# Designing a minibinder for a Bacillaceae nucleotidyltransferase domain-containing protein

Target sequence: MEKHLLITSLRQSVKKINLPLDDISIYLFGSFGKSPSASDIDLLLIYDEKKISVSKILEIRKKLYANHKNISHLPLDISILNISEEREVNFIFHEKAIQLL

Starting binder: MAKKLSEEEMEEKLQELEEEIEKMAEKAKESDDEDEEEKVYSYISNRILNLFSLFKKSGVSEDEAFKAYRFLRLFRSRQFR

Modelled complex:
């Protein structure tokens, strides 16, 4: 499997949503890209809670799920943390997450 | 925090929160109310973070506390997919 091609495809999919990139970061974590037998695609959305409401980030999640059906048959799972939560738990570090945007 | 949590106490707290997440997510889906979904999502996020903090203050290693945090966050995510 060409990991680079899948990551590139995921980046293009996310760009279609026209996200406020100054206030949201998107990462890939989990077994995808780390195992040839990955069964899921795991994304981590980190948003600035001072600029993006919970309602808005949940709306963005729905758009990402809807758009994903056109890209891959692998199930997509989206985890969401705000900046304060990430600072406390350091999810990116523990998961060795790869930034997509 | 003067006392350490036993492994049994940790598992009990995890199971209790897991059950609460499942019930609240199901109830939020039945309501078909976006405001309720937001409130439930935010409430659960705070509960999970508070448990992570409790574990760390109670002598649980950072790695073990994170594993519990990761499990609950992924479980919640799938309930609200």
């Amino acid at each position: 499997m060409e990991k680079h091609l899948l990551i590139t495809s995921l980046r293009q999919s996310v760009k279609k949503i026209n996200l406020p990139l100054d206030d949201i970061s998107i990462y890939l974590f989990g077994s995808f890209g780390k195992s040839p037998s990955a069964s899921d695609i795991d994304l981590l959305l980190i948003y600035d809670e001072k600029k993006i409401s919970v309602s808005k980030i949940l709306e963005i999640r729905k758009k990402l799920y809807a758009n994903h059906k056109n890209i891959s048959h692998l199930p997509l799972d989206i985890s969401i943390l705000n900046i304060s939560e990430e600072r406390e738990v350091n999810f990116i570090f523990h998961e060795k997450a790869i930034q997509l945007l | 925090m003067a006392k350490k949590l036993s492994e049994e106490e940790m598992e009990e707290k995890l199971q209790e929160l897991e059950e609460e997440i499942e019930k609240m997510a199901e109830k939020a889906k039945e309501s078909d109310d976006e405001d309720e979904e937001e409130k439930v999502y935010s409430y659960i996020s705070n509960r999970i973070l508070n448990l992570f903090s409790l574990f760390k203050k109670s002598g649980v290693s950072e790695d073990e506390a994170f594993k519990a945090y990761r499990f609950l966050r992924l479980f919640r995510s799938r309930q609200f997919r």

All structures here are predicted, and every outcome is computed from them rather than measured.

## Aromatic contacts and the target's strands

What happens with tryptophan in place of binder Tyr69, which rests on target Val89 and Phe91, and alanine in place of Ser77, which hydrogen-bonds to the target's Ile78 backbone?

Predicted affinity falls sharply. The binder has no reliable placement, so contacts cannot show which mutation is responsible.

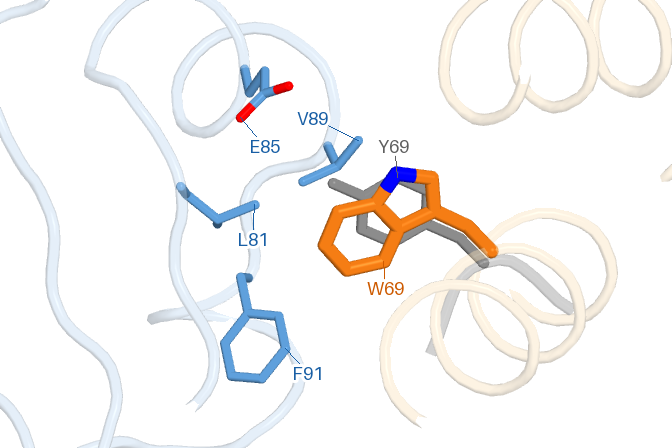
Tryptophan in place of Tyr69 near Val89 and Phe91, with the old side chain gray, the new orange and target residues blue. The close-ups each come from a single predicted structure, whose polar contacts are dashed; the text goes by what most predictions agree on, which may be fewer bonds.

Binder Tyr41 touches target Leu58 and Ile80. What does isoleucine in its place do?

It is predicted to destabilize the complex. Ile41 reaches only Leu58, and binder Phe52 loses target Glu88. The shorter side chain probably covers too little of this hydrophobic patch.

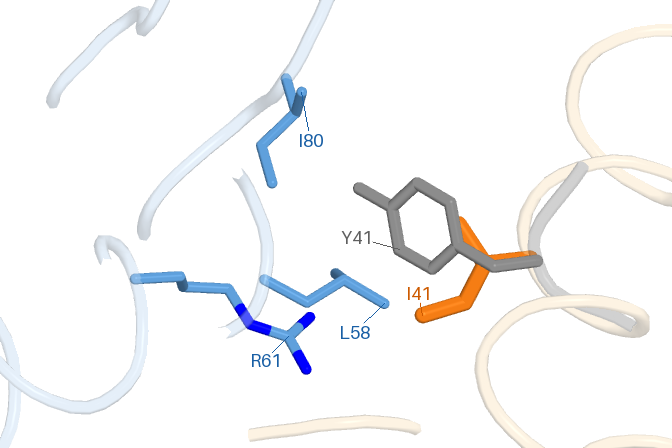
Isoleucine in place of Tyr41, with target Leu58, Arg61 and Ile80.

Binder Phe66 lies against target Phe91, His94 and Glu95, while Arg78 pairs with target Asp40. What follows from serine in place of Phe66 and tyrosine in place of Arg78?

Predicted affinity drops steeply, and no dependable pose emerges. Lost aromatic packing, the lost charge, or both could be the cause.

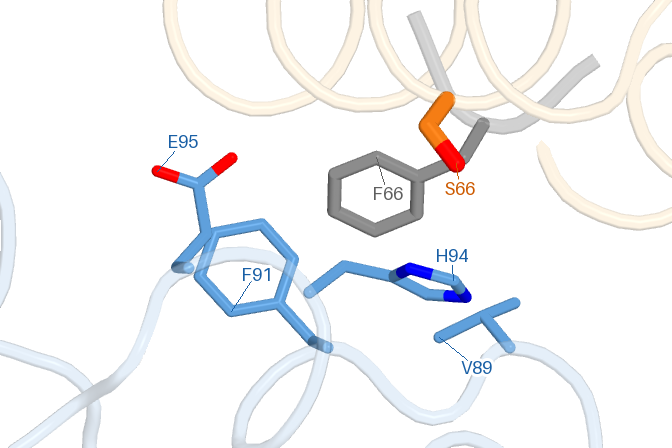
Serine in place of Phe66, with target Phe91, His94 and Glu95.

What about threonine in place of Phe66, isoleucine in place of Leu49 and lysine in place of Arg73? Leu49 touches target Glu88, while Arg73 meets the target's Ile80 backbone, Leu81 and Glu85.

The trio is predicted to destabilize the complex greatly. With the pose uncertain, contacts offer no explanation. The starting binder remains the working design.

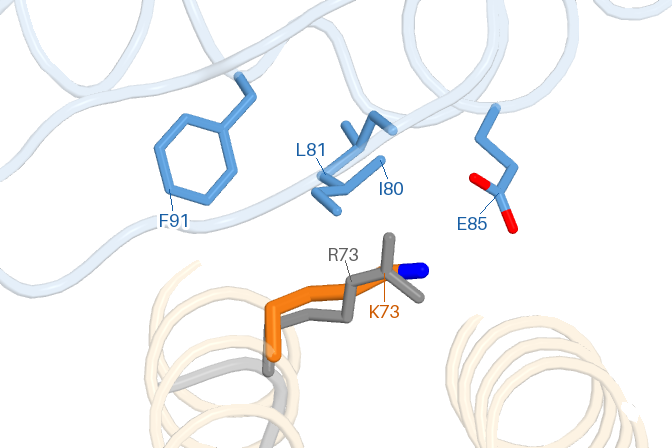
Lysine in place of Arg73, overlaid on the earlier pose, with target Ile80, Leu81 and Glu85.

Suppose lysine in place of Arg73 comes instead with glutamate in place of Ser77, the partner of target Ile78. How does the binder fare?

Predicted affinity rises, and both mutations enter the working design. Lys73 keeps target Ile80 and Leu81 but loses the Glu85 salt bridge. Glu77 pairs with target Arg61, touches Ser79 and hydrogen-bonds to the Ile80 backbone. The new charge pair plausibly helps, though this trial isolates neither mutation.

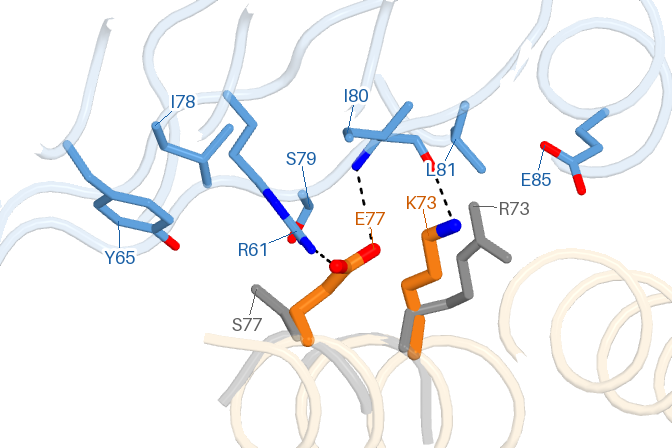
Glutamate in place of Ser77 and lysine in place of Arg73, with target Arg61, Ser79 and Ile80.

What does reversing a charge do, with glutamate in place of Lys73 beside target Ile80 and Leu81?

The mutation is predicted to stabilize the complex and is kept. Glu73 now lies against target Ser79 and hydrogen-bonds to it, while binder Arg70 gains target Phe29, Ser79 and Phe91. This network apparently outweighs the hydrogen bonds that binder Glu77 and Arg81 lose to the target's backbone.

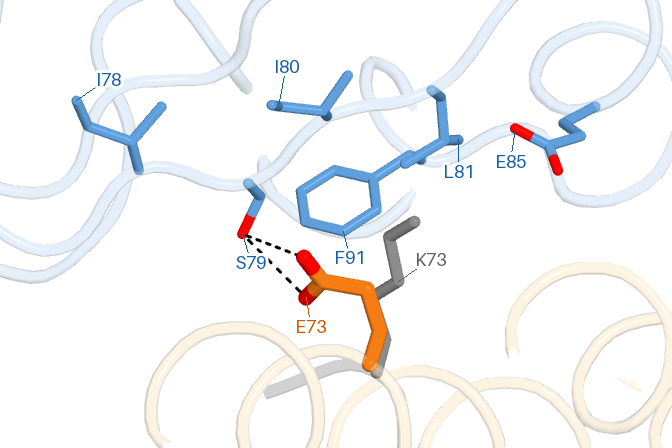
Glutamate in place of Lys73, with target Ser79, Ile80 and Leu81.

## The binder's second helix and its surroundings

Binder Glu38 touches target Val54 and Ser55, Leu74 grazes target Asp77, and Leu54 has no steady partner. What comes of alanine in place of Glu38, glutamate in place of Leu54 and glutamine in place of Leu74?

Predicted affinity rises, and all three are carried forward. Ala38 keeps the same neighbours, Glu54 and Gln74 make no lasting contact, and binder Arg78 loses a salt bridge to target Asp77. These contacts do not explain the gain.

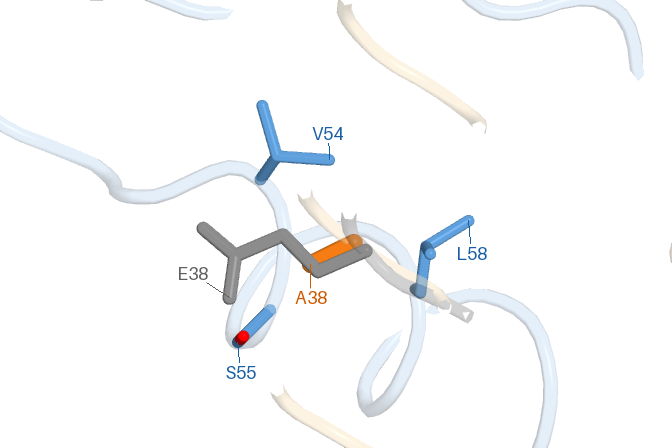
Alanine in place of Glu38, with target Val54, Ser55 and Leu58.

Binder Ser42 and Ser45 only brush target Val54 and Glu85, respectively. What happens with tryptophan in place of Ser42 and asparagine in place of Ser45?

The pair is predicted to destabilize the complex. Trp42 settles against Val54 and Asn45 hydrogen-bonds to Glu85, but binder Leu49 loses target Glu88. The added bulk may shift the helix.

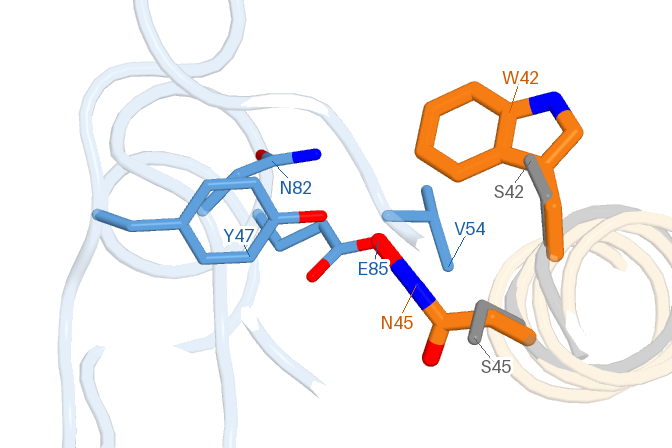
Tryptophan in place of Ser42 and asparagine in place of Ser45, with target Val54 and Glu85.

How does the binder respond to threonine in place of Ser6, lysine in place of Glu62 and phenylalanine in place of Tyr69? Ser6 has no steady partner, Glu62 skims target Val89 and His94, and Tyr69 rests on Val89.

Predicted affinity is essentially unchanged, so the working design stays. Phe69 touches target Leu81 and Val89, suggesting that the tyrosine hydroxyl is dispensable.

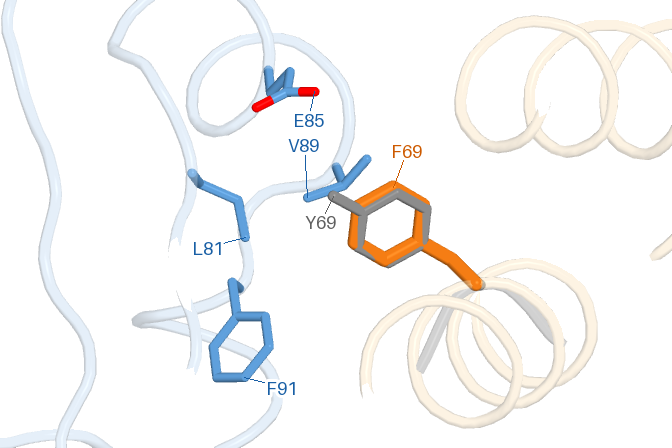
Phenylalanine in place of Tyr69, with target Leu81, Val89 and Phe91.

Binder Tyr41 now sits against target Val54 and Leu58. What does lysine in its place do?

Predicted affinity falls a long way. Lys41 keeps Leu58, loses Val54 and brings positive charge near target Arg61. Repulsion probably compounds the loss of the ring.

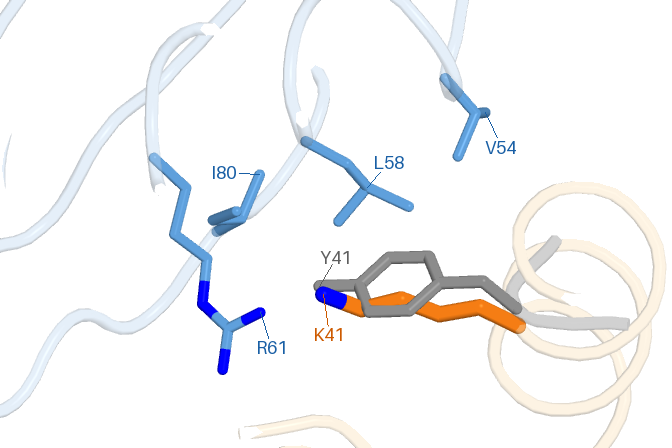
Lysine in place of Tyr41, with target Val54, Leu58 and Arg61.

## Around target Arg61 and Ser79

Binder Lys56 grazes target Glu88, and Glu77 forms a salt bridge with target Arg61. What results from isoleucine in place of Lys56 and methionine in place of Glu77?

Predicted stability holds about level, and neither is adopted. Ile56 makes no steady contact. Met77 retains a backbone hydrogen bond to Arg61 and lies against it and target Ile80, so packing may compensate for the missing charge pair.

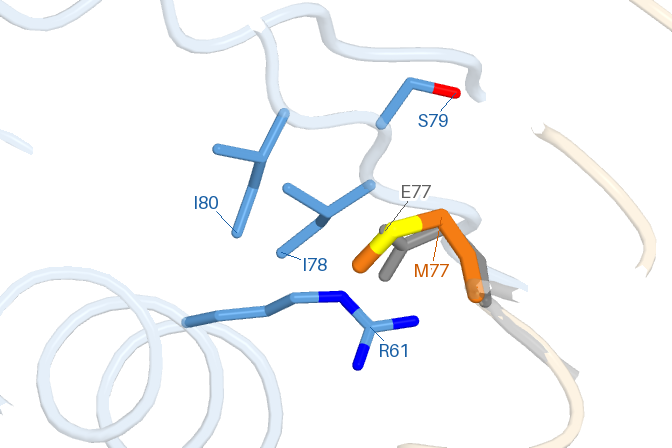
Methionine in place of Glu77, with target Arg61 and Ile80.

What of valine in place of Glu34, leucine in place of Ala38 and aspartate in place of Glu73? Glu34 brushes target Ser55 and Lys62, Ala38 touches target Val54 and Ser55, and Glu73 engages target Ser79.

Together they lower predicted affinity. Val34 has no steady partner, while Leu38 adds target Leu58. Asp73 keeps its hydrogen bond but loses its packing, and binder Arg76 releases the target's Ile80 backbone. The shorter acid may fit less well, though the other mutations could contribute.

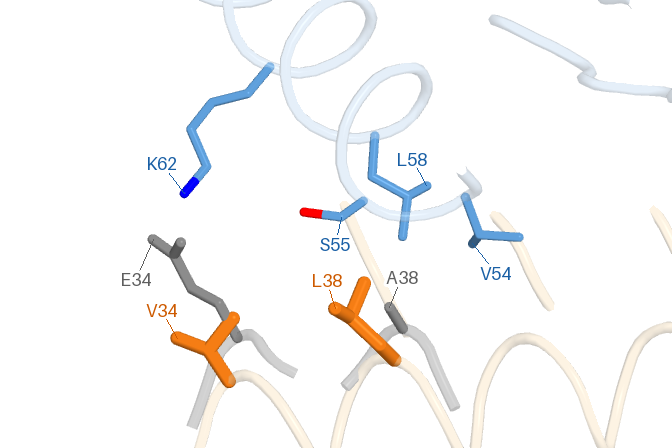
Leucine in place of Ala38 and valine in place of Glu34, with target Val54, Ser55, Leu58 and Lys62.

Binder Arg76 hydrogen-bonds to the target's Ile80 backbone, and Phe80 uses its own backbone to bond with target Arg61. What follows from histidine in place of Arg76 and tryptophan in place of Phe80?

Predicted affinity hardly moves, and the working design stands. Trp80 preserves the backbone bond. His76 loses contact, perhaps offset by binder Glu77 and Arg78 gaining target Ser79 and Asp77, respectively.

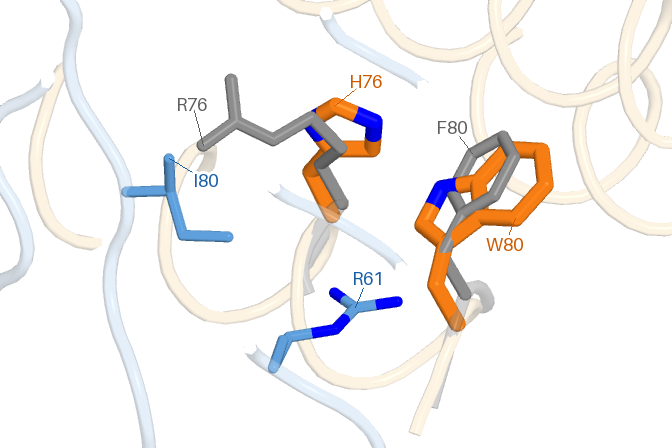
Tryptophan in place of Phe80 and histidine in place of Arg76, with target Arg61 and Ile80.

## Rings facing the target's helices

What happens with methionine in place of Phe66, glutamine in place of Glu73 and tyrosine in place of Arg76? Phe66 touches target Phe91, His94 and Glu95, and the others hydrogen-bond to target Ser79 and Ile80, respectively.

This trial is predicted to destabilize the complex. Met66 trades Glu95 for target Val89, and binder positions 70, 73, 76 and 80 lose hydrogen bonds. New bonds from binder Tyr41 and Ser53 seem insufficient, although no single mutation can be blamed.

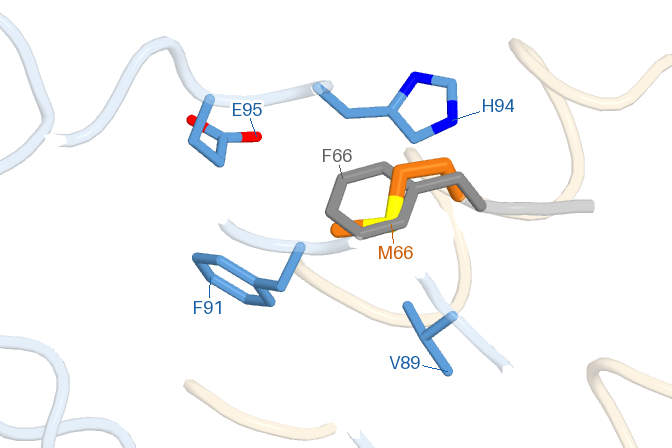
Methionine in place of Phe66, with target Val89, Phe91 and His94.

Binder Tyr41 covers target Val54 and Leu58, and Tyr69 covers target Val89. How do phenylalanine in place of Tyr41 and lysine in place of Tyr69 fare?

Predicted affinity plunges, leaving no trustworthy pose. A charge beside hydrophobic Val89 is a plausible cause, but losing the Tyr41 hydroxyl may also matter.

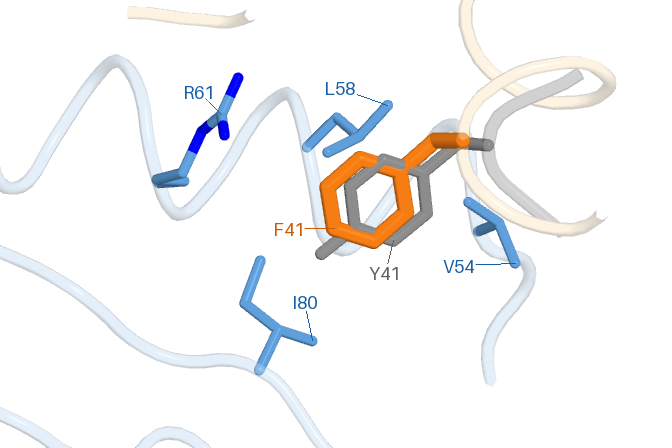
Phenylalanine in place of Tyr41, with target Val54 and Leu58.

Binder Phe52 leans on target Glu88 and Val89. What does glutamine in its place do?

Predicted stability stays much the same, and the mutation is not kept. Gln52 still touches Val89, and binder Lys56 gains a hydrogen bond to the Glu88 backbone, possibly making up for the ring.

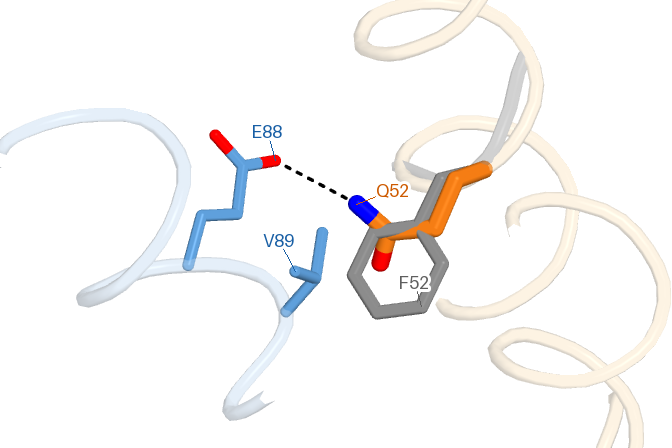
Glutamine in place of Phe52, with target Glu88 and Val89.

## The interface as a whole

The best design has alanine in place of Glu38, glutamine in place of Leu74, and glutamate in place of Leu54, Arg73 and Ser77. Its predicted affinity is far above the starting binder's, and its interface is modelled with confidence.

Final sequence: MAKKLSEEEMEEKLQELEEEIEKMAEKAKESDDEDEEAKVYSYISNRILNLFSEFKKSGVSEDEAFKAYRFLEQFRERQFR

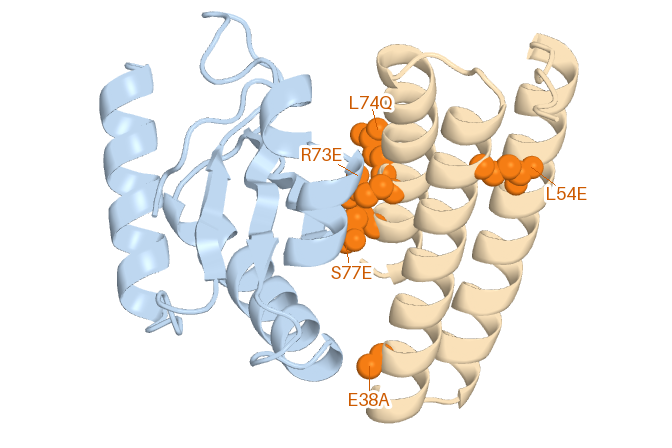
The final complex, with the target pale blue, the binder pale orange and mutated side chains as orange spheres.

The predictions favor tyrosine at binder position 41, against target Val54 and Leu58. They also appear to favor rings at binder positions 66 and 69, over target Val89, Phe91 and His94, though that evidence comes from combined mutations. Along the target's strand, they favor binder Glu73, joined by Arg70, bonding to Ser79. Binder position 77 accepts glutamate or methionine beside target Arg61, and position 38 does well with alanine. Positions 52, 76 and 80 tolerate the changes to glutamine, histidine and tryptophan, respectively.

The predictions argue against isoleucine or lysine at binder position 41 and, less certainly, against small polar residues at 66, tryptophan or lysine at 69, and added bulk at 42 and 45.